# Reading a nanobody interface with interleukin-2, mutation by mutation

The target is interleukin-2 from Aotus nigriceps: APTSSSTKKTQLQLEHLLLDLQMLLNGINNYKNPKLTRMLTFKFYMPKKATELKHLQCLEEELKPLEEVLNLAQSKNFHLRDTRDIISNINVLVLELKGSETTFTCEYDDDTATIIEFLNGWITFCQSIISTLT

The starting binder is a 124-residue nanobody: EVQLVESGGGVVQPGGSLRLSCAASGFRFRLYLMYWYRQAAGIERELIASIDRNGDTEYADSVKGRFTISRDNSENTMYLQMNSLRAEDTGLYYCVKSDSSFWGFLGSGVTEHWGQGTLVTVSS

The predicted pose of the binder on its target:
Amino acid sequence: APTSSSTKKTQLQLEHLLLDLQMLLNGINNYKNPKLTRMLTFKFYMPKKATELKHLQCLEEELKPLEEVLNLAQSKNFHLRDTRDIISNINVLVLELKGSETTFTCEYDDDTATIIEFLNGWITFCQSIISTLT
Amino acid sequence: EVQLVESGGGVVQPGGSLRLSCAASGFRFRLYLMYWYRQAAGIERELIASIDRNGDTEYADSVKGRFTISRDNSENTMYLQMNSLRAEDTGLYYCVKSDSSFWGFLGSGVTEHWGQGTLVTVSS
Repeated sequence: APTSSSTKKTQLQLEHLLLDLQMLLNGINNYKNPKLTRMLTFKFYMPKKATELKHLQCLEEELKPLEEVLNLAQSKNFHLRDTRDIISNINVLVLELKGSETTFTCEYDDDTATIIEFLNGWITFCQSIISTLT
Repeated sequence: EVQLVESGGGVVQPGGSLRLSCAASGFRFRLYLMYWYRQAAGIERELIASIDRNGDTEYADSVKGRFTISRDNSENTMYLQMNSLRAEDTGLYYCVKSDSSFWGFLGSGVTEHWGQGTLVTVSS
């Protein structure tokens, strides 16, 4: 099987996912949002282990609460343009990347994360997997 | 398939206490906002308590200070501790799953799935 072609597709998809996660994080960080303090009170689950593509199931399960928190943050002076579209793109990429072959049940850490920690954690995951492919 | 099974209802004297349980299955319980509703005969269902994935709670004024909602995510179970019960607390108590994760700013959330209910009767 042509693993080089499949590896290049996976790498491209991970780079797109990384970009989308970075756009969300930058939108939160690059503007003083009067609702930022409230956004930080919402708790997100992180997986106990995130070392393989199948662990993206844990990100998929958190996309709905992520969208809910981002929608609460929108205001006249703080605008994450196309947040719904970014979340939709992330969902498509995650579904393609995690695969469909086996039932995997995500095990979550008891310690929860802020939205900033959550996004940074998955950015780090993407960077780590990309480095093993290059 | 989503299943919500309530238990713990019964007959109790005014001033008494009961603890209701809701066993949840068929979905990732810990991810969702959950509710207790009640219905007295002949009236509309009333939202009485909610608990979101963060553990943040809200209560109807009629039960505030007397009822406590809680959840045990490891057991996929939600509870309602009912103290200082009154005759007007008589009714069918429902466990309800929301499609939402957090309680929104704009009021009660969307209800997605309902249990069959457990009957609470407060009588002297």

The site combines an acidic helical stretch (target Glu61, Glu62, Glu68) with hydrophobic surface (target Phe42, Tyr45, Pro65, Val69, Leu72). The nanobody's CDR1 and CDR2 gather around Tyr45, while CDR3 lies along Pro65 and Glu68.

Numbering runs sequentially along each chain, without an antibody scheme, and all mutations are in the binder. Every structure and binding outcome here is a computational estimate, with nothing measured.

## R30D and R53E

This mutant's predicted affinity falls far below the starting design's, which remains the current lead. Binder Arg30 and Arg53 both rest against target Tyr45, and Arg53 forms a salt bridge with target Glu62. With both charges reversed, no reliable binding pose emerges. Repulsion from the acidic site is plausible, though neither mutation can be blamed individually.

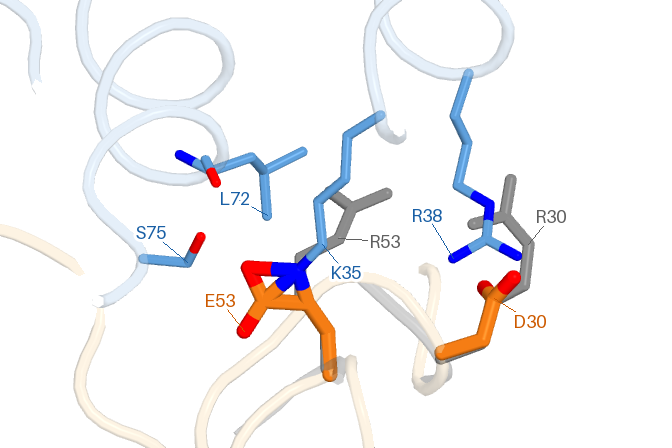
R30D and R53E, with the old binder overlaid on the new pose, showing old side chains in gray, new ones in orange and target Lys35, Arg38, Leu72 and Ser75 in blue. These views use one predicted model apiece and draw its polar contacts as dashes; the text counts only contacts that most of the models share.

## L31R and S101A

With these mutations, the modelled association seems to improve, and both carry forward. In CDR1, Arg31 keeps leucine's contact with target Tyr45, adds Tyr108 and pairs with Glu62. In CDR3, Ala101 preserves serine's packing against target Pro65 and its backbone hydrogen bond to Glu68.

Binder Asp99 loses its salt bridge to target Lys64. Arginine's reach and charge could explain the net gain, but its effect isn't isolated.

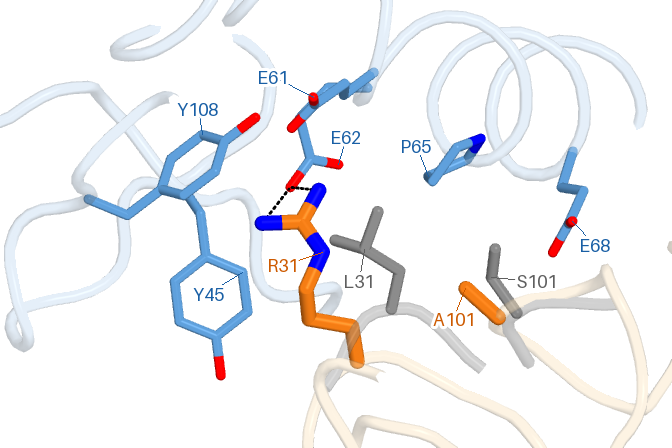
L31R and S101A among target Tyr45, Glu61, Glu62, Pro65, Glu68 and Tyr108.

## S100N

The S100N mutant is predicted to bind about as well as the current lead, so serine stays. In CDR3, Ser100 only grazes target Lys64 and Glu68, whereas asparagine hydrogen-bonds to the first and leans on the second. The new bond may simply replace one with water.

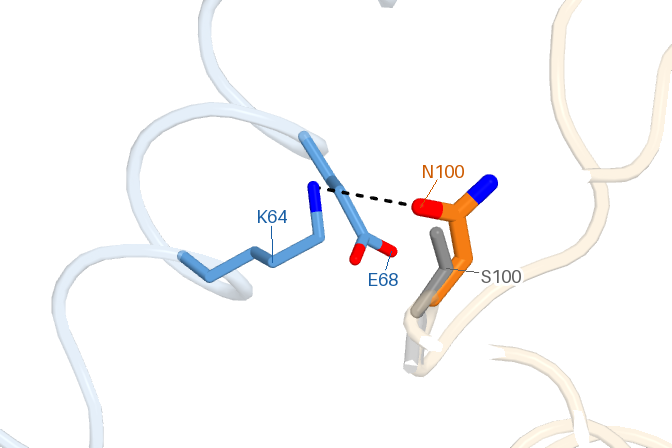
S100N beside target Lys64 and Glu68.

## S100K

Relative to the current lead, S100K leaves the computed association essentially unchanged and is not kept. Lysine makes fuller contact with target Glu68 than serine does, but brings its positive charge near target Lys64. Those effects may cancel.

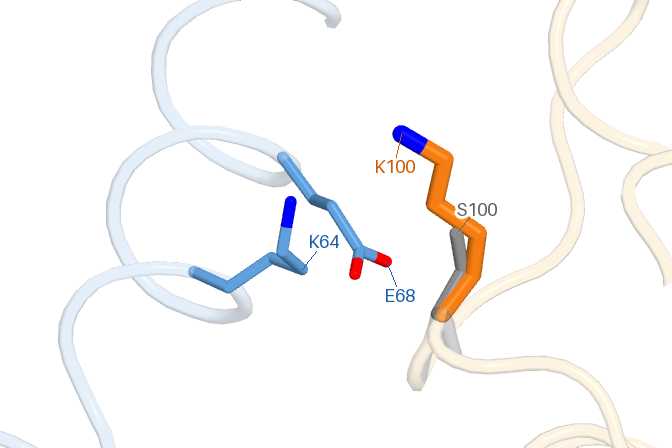
S100K with target Lys64 and Glu68.

## A101G

Predicted affinity drops sharply with A101G, so alanine stays. Binder Ala101 sits against target Pro65 while its backbone bonds to Glu68; the glycine mutant cannot be placed with confidence. Serine and alanine both have a beta carbon, and removing it probably costs packing and loosens CDR3.

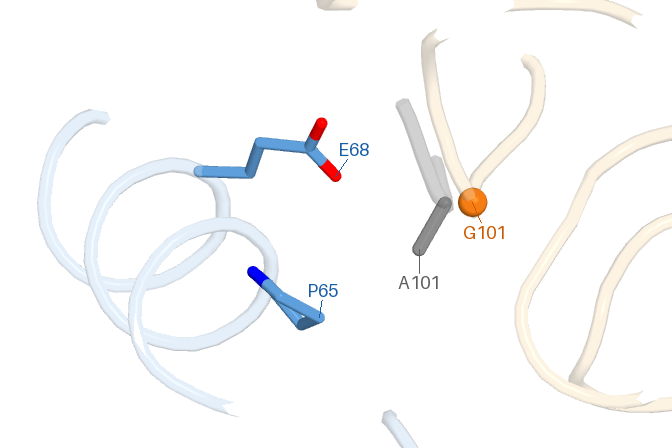
A101G near target Pro65 and Glu68.

## N54F

With N54F, the modelled association seems to deteriorate severely, and the mutation is dropped. In CDR2, Asn54 hydrogen-bonds to the target backbone at Thr41 and Lys43 and touches Phe42. Phenylalanine's side chain cannot make those bonds and may be too bulky, which could explain why no dependable pose is found.

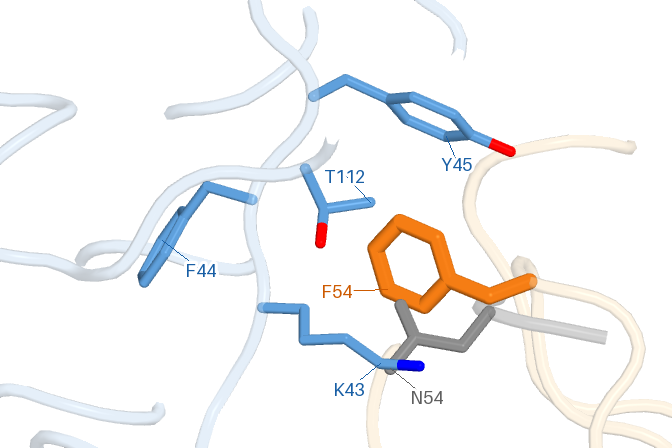
N54F, with the old binder overlaid on the new pose, near target Lys43, Phe44, Tyr45 and Thr112.

## F105Y

The F105Y mutant is predicted to be a slightly stronger binder and becomes the current lead. In CDR3, Phe105 touches target Leu72, while tyrosine, with its added hydroxyl, finds no consistent partner in this model. The contacts don't explain the small gain.

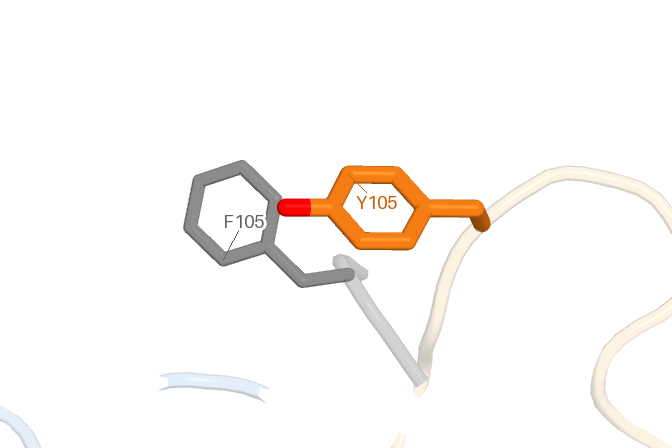
F105Y, with the old binder overlaid on the new pose and no target residue near enough to draw.

## D99E, S100Q and F102Y

Relative to the current lead, these CDR3 mutations weaken the predicted association and are discarded. Asp99 rests against target Lys64, which Glu99 merely brushes. Gln100 packs against target Glu68, where the lead's Ser100 now makes a hydrogen bond.

Phe102 nestles among target Phe42, Pro65, Glu68 and Val69. Tyrosine gains a hydrogen bond to the target's Lys43 backbone but loses Pro65. Its hydroxyl may shift the ring unfavorably, although the other mutations, or the lost salt bridge between binder Arg30 and target Asp110, could also be responsible.

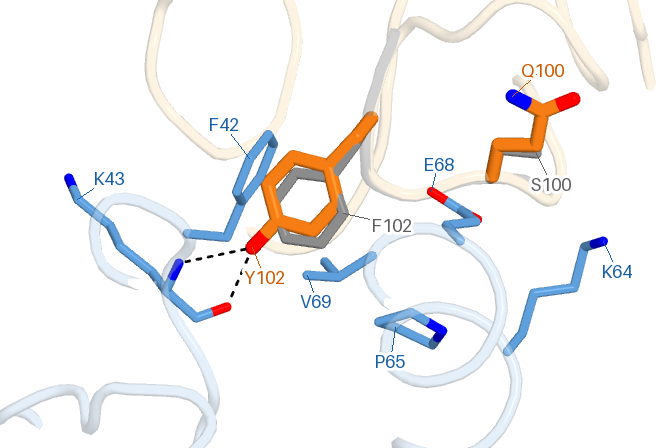
F102Y and S100Q with target Phe42, Lys43, Lys64, Pro65, Glu68 and Val69.

## S100Y

The S100Y mutant's computed affinity is maintained, and the current lead stands. Tyrosine trades serine's hydrogen bond to target Glu68 for packing against Lys64 and Glu68, while binder Tyr105 picks up target Glu68 and Asn71. More contact need not mean tighter predicted binding.

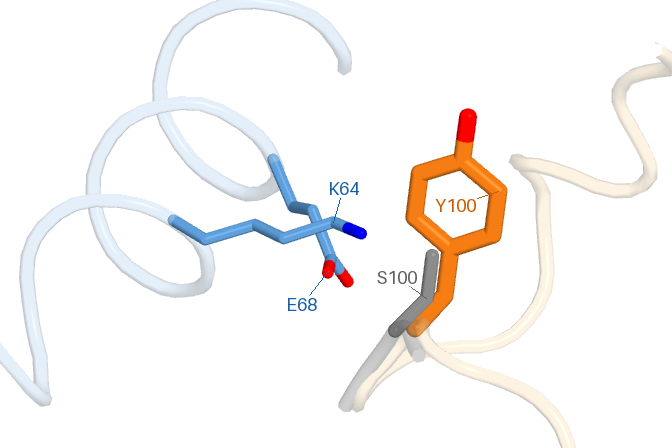
S100Y alongside target Lys64 and Glu68.

## R53L, N54D and F102W

With this trio, the modelled association seems to deteriorate drastically, so none is kept. Leu53 cannot reproduce arginine's salt bridge to target Glu62. Asp54 lacks the amide that lets asparagine donate hydrogen bonds to the target backbone, and Trp102 may overfill phenylalanine's place beside target Phe42 and Val69. Any of these could contribute, and the resulting pose is too uncertain to interpret.

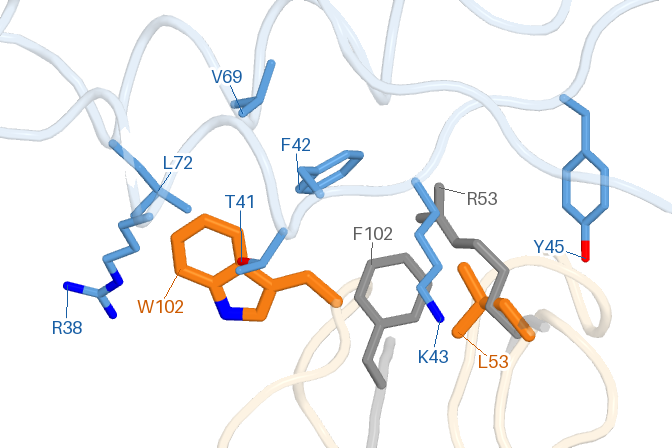
F102W and R53L, with the old binder overlaid on the new pose, among target Arg38, Thr41, Phe42, Lys43, Tyr45, Val69 and Leu72.

## R28T and S100L

This mutant is expected to bind much like the current lead, which stays. In CDR1, Arg28 pairs with target Glu61 and contacts Cys106 and Tyr108; threonine holds none of these. Leu100 replaces serine's hydrogen bond with packing against target Lys64 and Glu68. Either Arg28 contributes little, or new contacts elsewhere compensate.

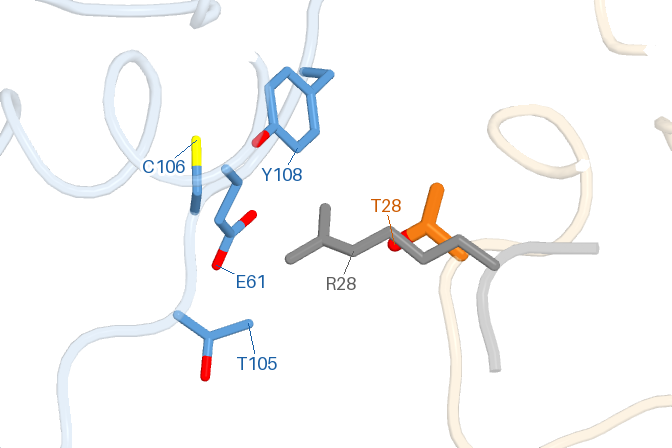
R28T with target Glu61, Thr105, Cys106 and Tyr108.

## M34T, W103L and T111A

Relative to the current lead, these mutations strengthen the predicted association, and all three carry forward. Positions 34 in CDR1 and 111 in CDR3 make no lasting target contact before or after. Neither does Trp103 in CDR3, and its leucine replacement only skims target Leu72. Binder Arg28 even loses target Glu61 and Tyr108.

Direct contacts don't account for the improvement. Perhaps the smaller side chains let the loops settle differently.

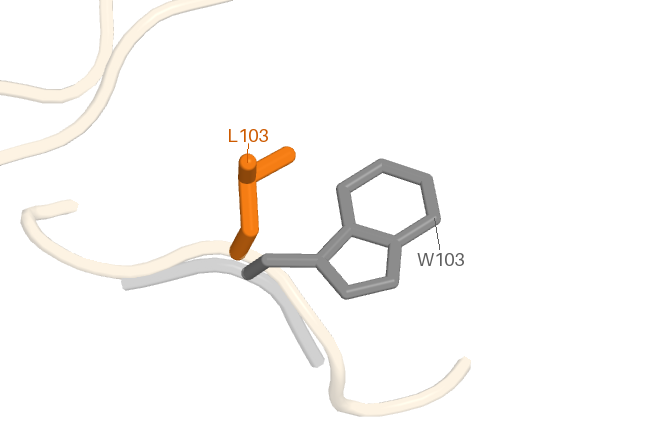
W103L, with no target residue close enough to show.

## R28T and Y105F

Predicted affinity holds level for this pair, and neither is adopted. Binder Arg28 now lacks a stable partner, as does threonine, so there is apparently little to lose. The lead's Tyr105 lies against target Asn71 and Leu72, while phenylalanine contacts Phe42, Glu68 and Leu72, seemingly an even exchange.

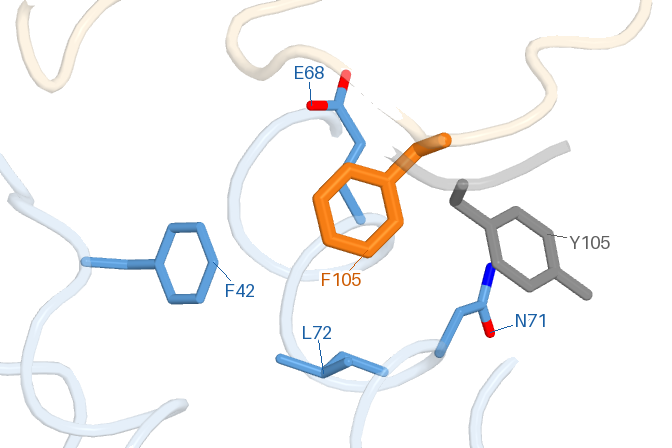
Y105F among target Phe42, Glu68, Asn71 and Leu72.

## Y105F

With Y105F alone, the modelled association seems to hold, and tyrosine stays. Phenylalanine keeps target Leu72 and swaps Asn71 for Phe42. Tyrosine's earlier slight advantage may therefore depend on the surrounding sequence. Comparison with the previous mutant also suggests that R28T is neutral here.

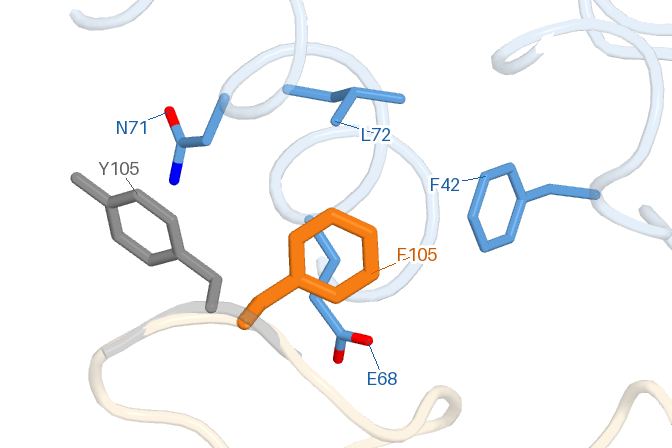
Y105F beside target Phe42, Glu68, Asn71 and Leu72.

## What this target wants from a binder

The best design carries L31R, M34T, S101A, W103L, F105Y and T111A: EVQLVESGGGVVQPGGSLRLSCAASGFRFRRYLTYWYRQAAGIERELIASIDRNGDTEYADSVKGRFTISRDNSENTMYLQMNSLRAEDTGLYYCVKSDSAFLGYLGSGVAEHWGQGTLVTVSS

Its interface is confidently modelled, and its predicted binding is far better than the starting nanobody's.

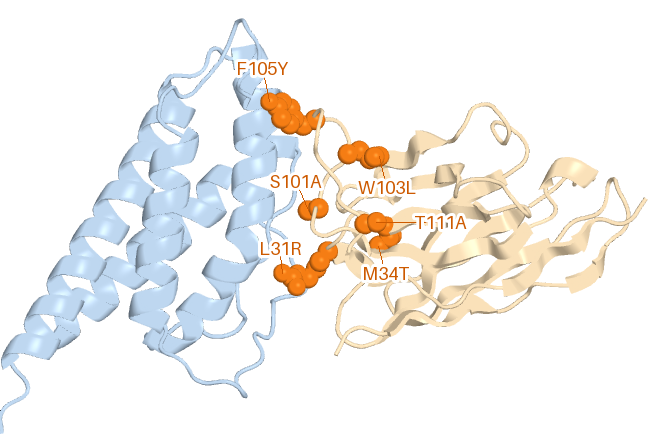
The whole complex, with the target pale blue, the binder pale orange and side chains that differ from the start as orange spheres.

The predictions favor arginines at binder positions 30, 31 and 53. All three pack around target Tyr45, with Arg30 reaching target Asp110 and the other two sharing Glu62. Binder Asn54 adds a compact amide that bonds to the target's Lys43 backbone.

In CDR3, they favor a small residue with a beta carbon at 101, against target Pro65, and phenylalanine at 102, against Phe42 and Val69. Both use their backbones to hold target Glu68. Binder Asp99 rests on target Lys64, and either tyrosine or phenylalanine at 105 covers Leu72. Binder position 100 tolerates varied chemistry, Arg28 appears dispensable, and smaller residues at 34, 103 and 111 help as a group.

The predictions argue against glycine at 101, phenylalanine at 54 and paired acids at 30 and 53. Tyrosine or tryptophan at 102 also warrants caution, although each appears only alongside other mutations.